# Reshaping a nanobody against a TetR family regulator

The target is a TetR family transcriptional regulator from Eggerthellaceae, and the binder is a nanobody.

Target sequence: MSNAATMSPSPDTRPIRPLEGAGEDRRITRSKKAMRKALIELMEEYGFDGFTVNDLCARADLNRGTFYNHFKDKDDLLASLEEGVLEDLERFQAKMATLSMTQAMARAVTRQPLPLLVDLFSYLREQGDFLHAVLGDGGDVRFGPRLRDAICTNLVQSILHERYRNDSSPFVSYYVAFFASAYLGVIVRWIETGMGESPEDMARICMRLLFIKPGESIKL

Starting nanobody: QVQLQESGGGLVQAGGSLRLSCAASGFDGPIYFAGWYRQAPGKEREFVAAIIINGSTAYADSVKGRFTISRDNAKNTVYLQMNSLKPEDTAVYYCAALFLRGFAFYEYWGQGTQVTVSS

This is the structural model for those sequences.
């Protein structure tokens, strides 16, 4: 039973007095966490197409009625989890839009991690088990492009020189696609290799990649 | 070869003013980002002020209201006007610049200029 189940304007100093639905909200949250965990495990073990709703419910220790109260089928469960990640990522993109680019570049020049990127990679690490399953061979091949569009494409567009931001030329379009896909590749690499680098390290790496200097001589 | 050359440092009494210059040469195009950083003995290099190509600026809290960064695109030169100087401003001041070539930023640093503020 949750201590914070009500919309009271004042905090309650005792365990939150439960409304009639409070125990069900906790049970619903626990059931959804169990279904999430079961989905991740089964996707890693068998691939998404290699198990049934019955298998998922058995793994989650839930009856089928509980599953169907929330989801039409396992595709609906997967889509719900995918949309949850994409919605959370929209909040980071909104915060990125308010960044001082001058401050961000000033930090990058001295290799200081941008706090917003640290928060982004911390979030991706929290979702790491799901992302590993869904981006893997047995997951959903359509999710990578959606993840790229949700965070990577907008990041690349944010760093474009001002005179190119409204340029409709094909070259700018291919530039955005090229670098957005590259950043997706960075994220996928990190997840696939066990996320050994910290979110701070990944924030530094991401910003340093903006300073790759093809043909600059670090100087050949 | 891109080079950044700082100038304008020196010895000044507290409350005084100095104007630092950072002249860029060897690059065909405008400076996209320029920043001033400083390093006092025994301390890490710290951000002071920066300006990007669209004119937006940023300042460290310790210098806001006292220092002003500006640029002259025709001369590819960036300036730091330092007013109301304090002994705590004593440091080597470095210019850093990013140039956009294609779609990559190229980073360069100057050699530094000493600013000493006597009490």
């Amino acid at each position: 039973m949750s201590n914070a189940a009500t919309m009271s304007p004042s905090p309650d100093t005792r365990p939150i007095r439960p409304l009639e639905g409070a125990g069900e909200d906790r049970r619903i949250t626990r059931s959804k966490k169990a279904m999430r965990k079961a989905l991740i495990e089964l996707m890693e073990e068998y691939g998404f197409d290699g198990f049934t709703v019955n298998d998922l419910c058995a793994r989650a220790d839930l009856n089928r009625g509980t599953f169907y109260n929330h989801f039409k089928d396992k595709d609906d469960l997967l889509a719900s989890l995918e949309e949850g990640v994409l919605e959370d990522l929209e909040r980071f993109q909104a915060k990125m839009a308010t960044l001082s680019m001058t401050q961000a570049m000033a930090r990058a020049v001295t290799r200081q991690p941008l706090p917003l990127l640290v928060d982004l990679f911390s979030y991706l690490r929290e979702q790491g088990d799901f992302l590993h399953a869904v981006l893997g061979d047995g997951g959903d091949v359509r999710f990578g492009p959606r993840l790229r569009d949700a965070i990577c494409t907008n990041l690349v567009q944010s760093i474009l020189h001002e005179r190119y931001r409204n340029d409709s030329s094909p070259f700018v379009s291919y530039y955005v696609a090229f670098f957005a896909s590259a950043y997706l590749g960075v994220i996928v690499r990190w997840i696939e290799t066990g996320m050994g680098e910290s979110p701070e390290d990944m924030a530094r790496i991401c910003m340093r990649l903006l300073f790759i200097k093809p043909g600059e001589s670090i100087k050949l | 070869q891109v080079q950044l050359q700082e100038s304008g440092g020196g010895l000044v009494q507290a409350g005084g003013s100095l104007r630092l210059s950072c002249a860029a040469s060897g690059f065909d195009g405008p400076i996209y980002f320029a920043g001033w950083y400083r390093q006092a003995p025994g301390k890490e290099r710290e951000f002071v002020a920066a300006i990007i190509i669209n004119g937006s600026t940023a300042y460290a809290d310790s210098v806001k209201g006292r220092f002003t960064i500006s640029r002259d695109n025709a001369k590819n030169t960036v300036y730091l006007q330092m007013n109301s100087l304090k002994p705590e401003d004593t440091a080597v001041y470095y210019c850093a610049a990013l140039f956009l070539r294609g779609f990559a930023f190229y980073e360069y640093w100057g050699q530094g200029t000493q600013v000493t503020v006597s009490s």

Numbering runs sequentially along each chain and follows no antibody scheme. The site is largely helical and nonpolar. The target's helix from Thr102 to Thr110 meets the nanobody's framework and binding loops (CDRs), while CDR3 also reaches target Tyr175, Phe179 and the loop around Phe211.

Every structure and change in binding here is computed, and none has been checked by measurement. Each mutant is made from, and compared with, the best design so far, called the template.

## Isoleucine 52 to asparagine

Adding asparagine in place of isoleucine 52 should make binding about the same. In CDR2, a nonpolar contact with target Thr102 becomes a hydrogen bond, and nearby packing shifts. Threonine offers both a methyl and a hydroxyl, which may be why either partner serves. The template keeps Ile52.

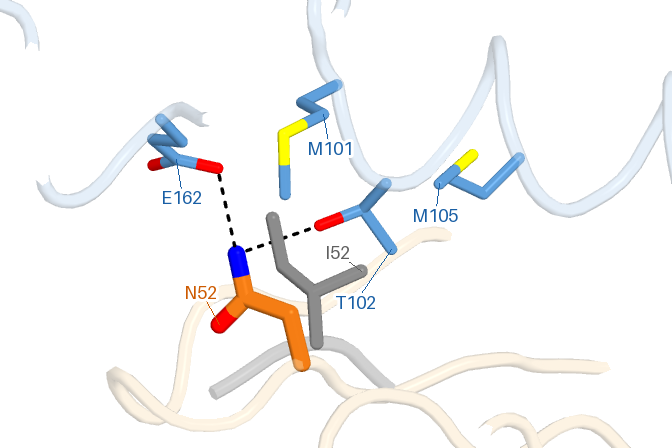
Isoleucine 52 to asparagine near target Thr102 and Met105, with the old side chain gray, the new one orange and target residues blue. In every panel, a dashed line is a polar contact in that particular model; the discussion ignores those that don't recur across predictions.

## Leucine 98 to tryptophan

Carrying leucine 98 to tryptophan, the binder is predicted to be severely impaired relative to the template. Leu98 in CDR3 rests against target Val109 and Phe211, whereas the mutant cannot be placed reliably. The indole is probably too large for that space.

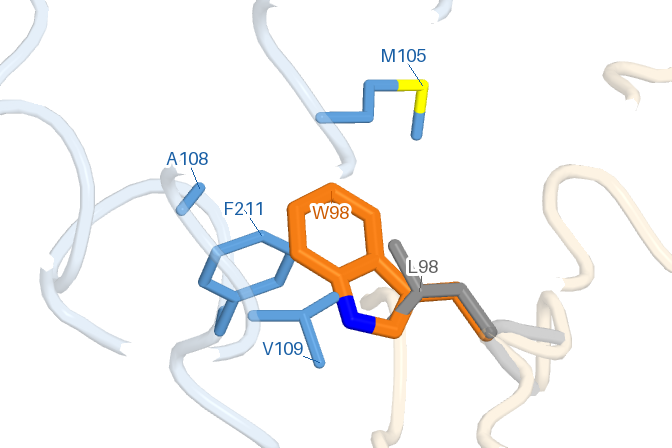
Leucine 98 to tryptophan, laid onto the template's pose, with target Met105, Val109 and Phe211.

## Phenylalanine 33 to tyrosine, serine 56 to threonine, leucine 98 to phenylalanine, phenylalanine 105 to isoleucine

Provided these four substitutions are present, the binder's hold is expected to loosen greatly. In the template, Phe33, Leu98 and Phe105 together cover target Met105, Ala106, Val109 and Phe211, and the Ser56 backbone bonds to target Thr102. The mutant has no dependable pose, and the loss cannot be assigned to any single substitution.

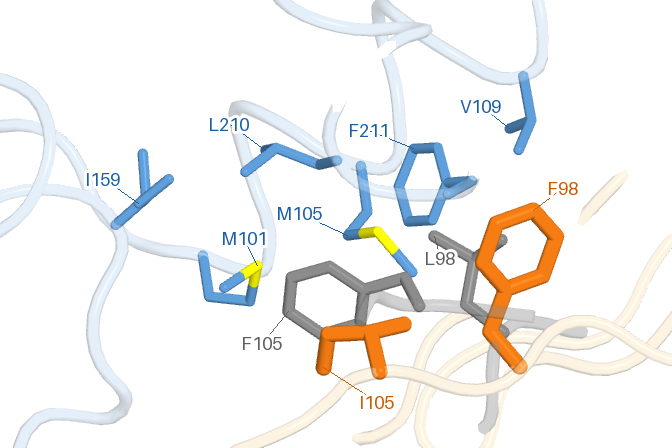
Phenylalanine 105 to isoleucine and leucine 98 to phenylalanine, with target Met105, Val109 and Phe211.

## Serine 56 to leucine

Putting leucine in place of serine 56 should make binding much weaker. The CDR2 serine bonds to target Thr102 through its backbone, which leucine could in principle do too. A bulky nonpolar group may disturb this polar contact, but the mutant's placement is too uncertain to tell.

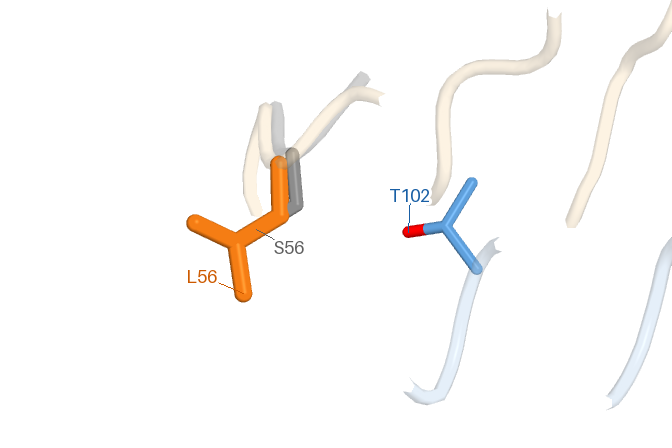
Serine 56 to leucine beside target Thr102.

## Serine 56 to threonine, leucine 100 to proline, alanine 104 to serine, phenylalanine 105 to methionine

With these substitutions, the binder is impaired in modelled binding. The template's Ser56 bonds to target Thr102, its Ala104 meets target Ile212, and its Phe105 meets target Met105 and Phe211; its Leu100 has no consistent partner. No trustworthy complex emerges for the mutant. Proline might distort CDR3, or nonpolar packing might suffer, but the effects cannot be separated.

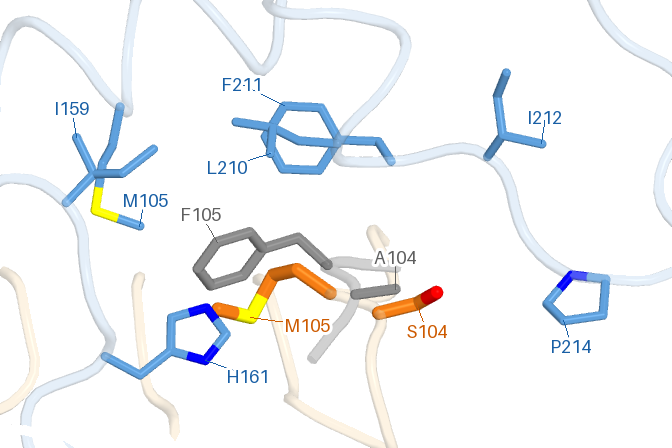
Phenylalanine 105 to methionine and alanine 104 to serine, with target Met105, Phe211 and Ile212.

## Asparagine 54 to aspartate

With asparagine 54 changed to aspartate, the binder's predicted hold stays about level. Both side chains only graze target Glu162 from CDR2, so the added negative charge is presumably too peripheral to matter. The template is unchanged.

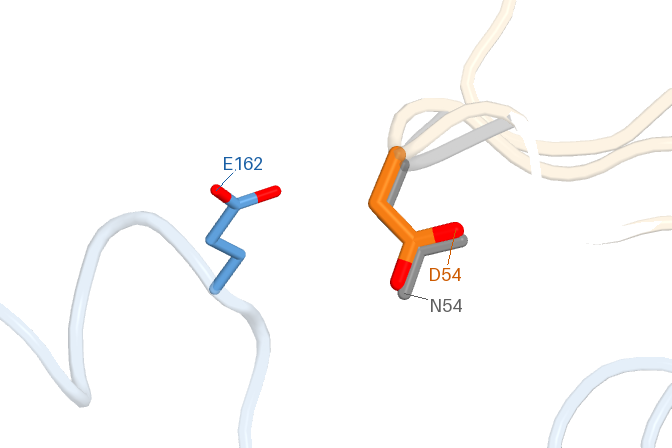
Asparagine 54 to aspartate near target Glu162.

## Tyrosine 32 to phenylalanine

Changing tyrosine 32 to phenylalanine should make little difference to binding. This CDR1 ring keeps its contact with target Met105 and loses the one with His161, suggesting that the hydroxyl contributes little. Tyr32 stays in the template.

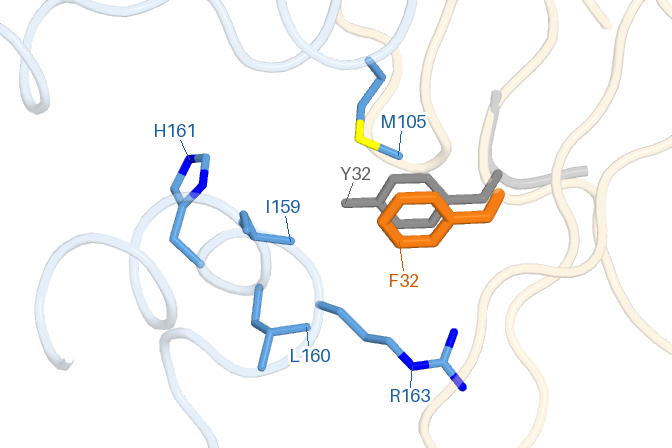
Tyrosine 32 to phenylalanine, with target Met105 and His161.

## Phenylalanine 33 to serine

Carrying phenylalanine 33 to serine, the binder is computed to bind far less well than the template. The CDR1 ring lies across target Met105, Ala106 and Val109, and without it no convincing pose is found. A small polar residue probably leaves that nonpolar helix face uncovered.

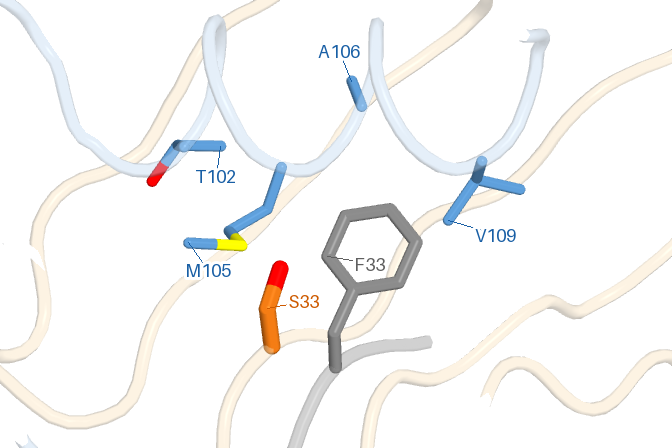
Phenylalanine 33 to serine, with target Met105, Ala106 and Val109.

## Leucine 98 to tyrosine

Once leucine 98 becomes tyrosine, the binder's hold is predicted to loosen sharply. Leucine's fit against target Val109 and Phe211 again gives way to an uncertain placement. Taken with tryptophan, this suggests a space too confined for a large aromatic ring.

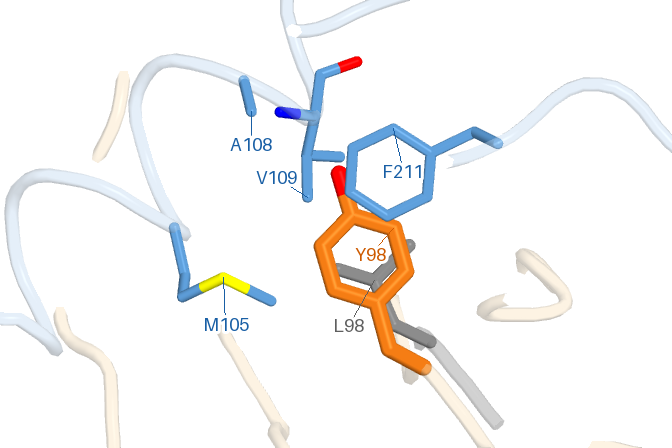
Leucine 98 to tyrosine, with target Val109 and Phe211.

## Alanine 104 to leucine

Adding leucine in place of alanine 104 should make binding tighter. Alanine touches only target Ile212, while leucine also reaches Leu210, plausibly burying more nonpolar surface. Elsewhere, binder Tyr106 gains contact with target Pro214, and binder Tyr32 loses target Met105. This mutant becomes the template.

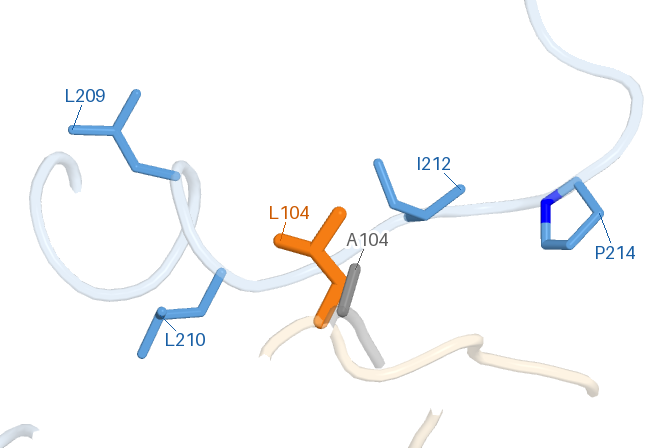
Alanine 104 to leucine, with target Leu210, Ile212 and Pro214.

## Alanine 50 to serine

Carrying alanine 50 to serine, the binder is impaired in predicted binding relative to the new template. The CDR2 alanine just brushes target Thr102 and Ala106; serine adds a hydrogen bond to the Thr102 backbone. However, binder Phe105 loses its backbone bond to target Ile212 while gaining contact with Leu210, and binder Tyr106 trades target Ile212 and Pro214 for Lys213. The new bond apparently does not repay these CDR3 shifts, and Ala50 stays.

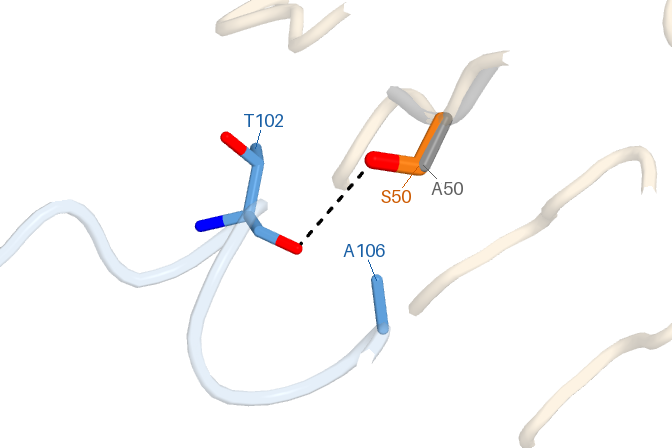
Alanine 50 to serine, with target Thr102 and Ala106.

## Phenylalanine 103 to isoleucine

Provided isoleucine replaces phenylalanine 103, the binder's hold is expected to tighten. In the template, this CDR3 ring touches target Leu160, Tyr175 and Phe179. Isoleucine keeps those, adds Val156, Ile159 and Leu210, and hydrogen-bonds through its backbone to Tyr175. The smaller, branched side chain seems to seat more fully in this hydrophobic pocket. It joins Leu104 in the template.

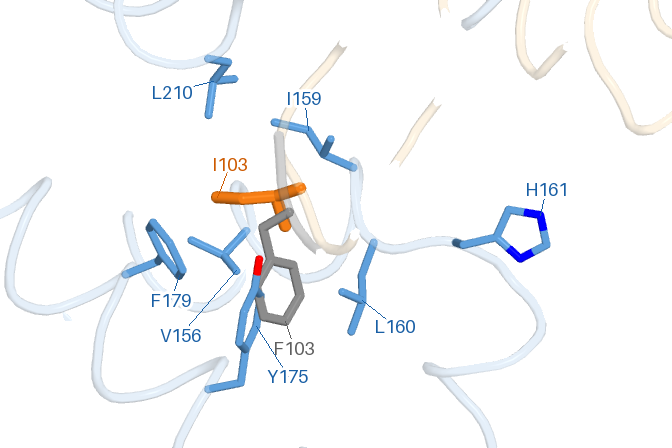
Phenylalanine 103 to isoleucine among target Val156, Ile159, Leu160, Tyr175, Phe179 and Leu210.

## Leucine 100 to tyrosine

Changing leucine 100 to tyrosine should make binding weaker. In the current template, this CDR3 leucine leans on target His161; tyrosine instead hydrogen-bonds to the backbone of target Ile159. That bond may not offset the lost packing and the cost of taking a hydroxyl out of water. Leu100 is retained.

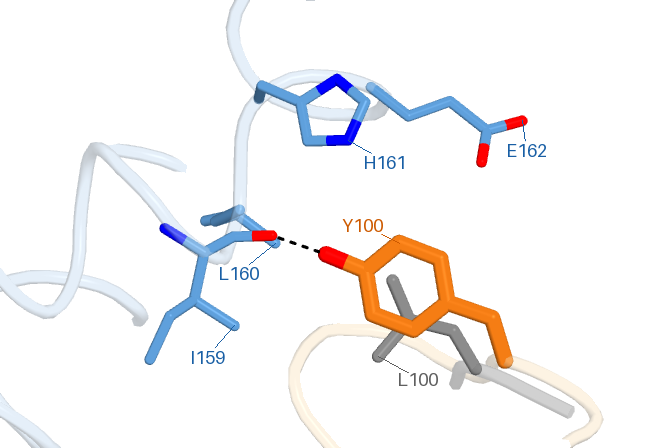
Leucine 100 to tyrosine, with target Ile159 and His161.

## Isoleucine 103 to proline

Carrying isoleucine 103 to proline, the binder is greatly impaired in computed binding. Proline still touches target Tyr175 and Phe179, but loses Val156, Ile159, Leu160, Leu210 and the hydrogen bond to Tyr175. Its short ring likely underfills the pocket and constrains the backbone. The template keeps Ile103.

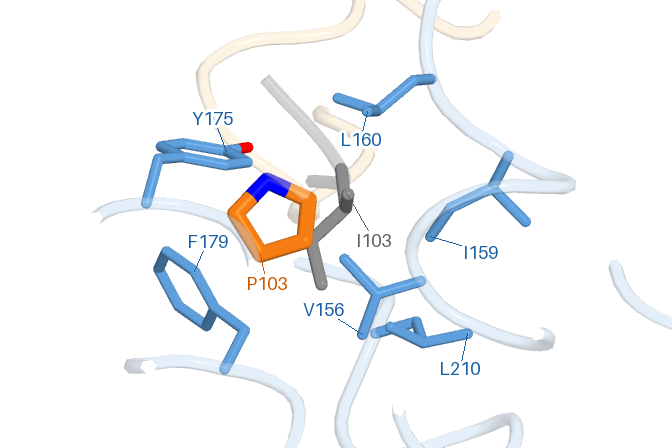
Isoleucine 103 to proline, with target Val156, Ile159, Leu160, Tyr175, Phe179 and Leu210.

## Glycine 29 to leucine, isoleucine 53 to valine, serine 56 to aspartate, phenylalanine 105 to leucine

Provided all four substitutions are present, the binder's hold should tighten. Binder positions 29 and 53 make no persistent target contact before or after. Binder Asp56 keeps the backbone bond to target Thr102 but loses serine's side-chain bond. Binder Leu105 gives up target Ile159, while keeping Met105, Phe211 and the backbone bonds with Leu210 and Ile212. In CDR1, Tyr32 regains target Met105 and Phe33 picks up target Thr102. These contacts do not clearly explain the gain, and no substitution can be credited alone. All four are carried forward.

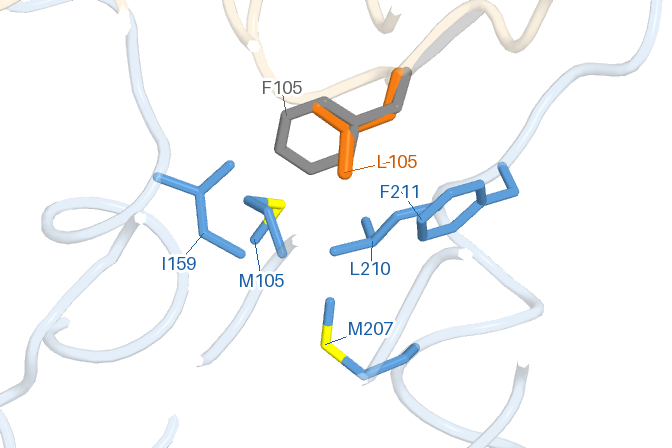
Phenylalanine 105 to leucine, with target Met105, Ile159, Leu210 and Phe211.

## The resulting design

This last mutant is the best overall, differing from the start by Leu29, Val53, Asp56, Ile103, Leu104 and Leu105. It is predicted to bind far better than the starting nanobody, with a confidently modelled interface.

Final sequence: QVQLQESGGGLVQAGGSLRLSCAASGFDLPIYFAGWYRQAPGKEREFVAAIIVNGDTAYADSVKGRFTISRDNAKNTVYLQMNSLKPEDTAVYYCAALFLRGILLYEYWGQGTQVTVSS

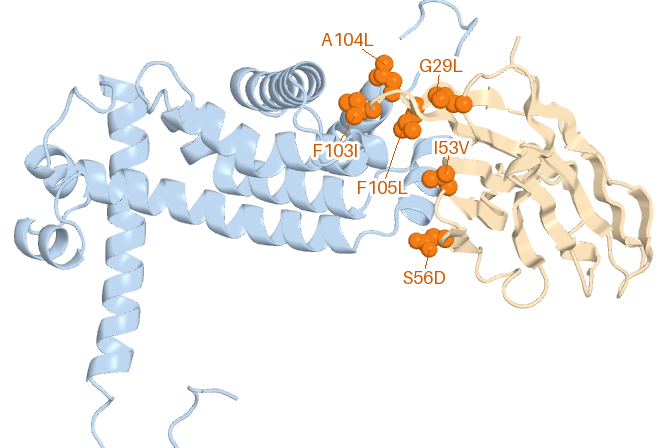
The final complex, with the target pale blue, the binder pale orange and side chains that differ from the start as orange spheres.

## What this target wants

The predictions favor nonpolar side chains of well-matched size. Against the target helix bearing Met105 and Val109, they favor phenylalanine at binder position 33 and leucine at 98. In CDR3, they favor isoleucine at 103 for the pocket beside target Tyr175 and leucine at 104 to reach target Leu210. A hydrophobic residue suits binder position 105, whose backbone pairs with target Leu210 and Ile212. Framework Tyr37, Phe47 and Trp109 also line the helix, and binder Glu107 forms a salt bridge with target Arg111, though none of these is varied.

Binder positions 32, 52 and 54 tolerate the substitutions tried, and 56 appears to suit a small polar residue. The predictions argue against large aromatics at 98, serine at 33, leucine at 56 and proline at 103. They also disfavor serine at 50 and tyrosine at 100, where a new hydrogen bond comes with the loss of existing contacts.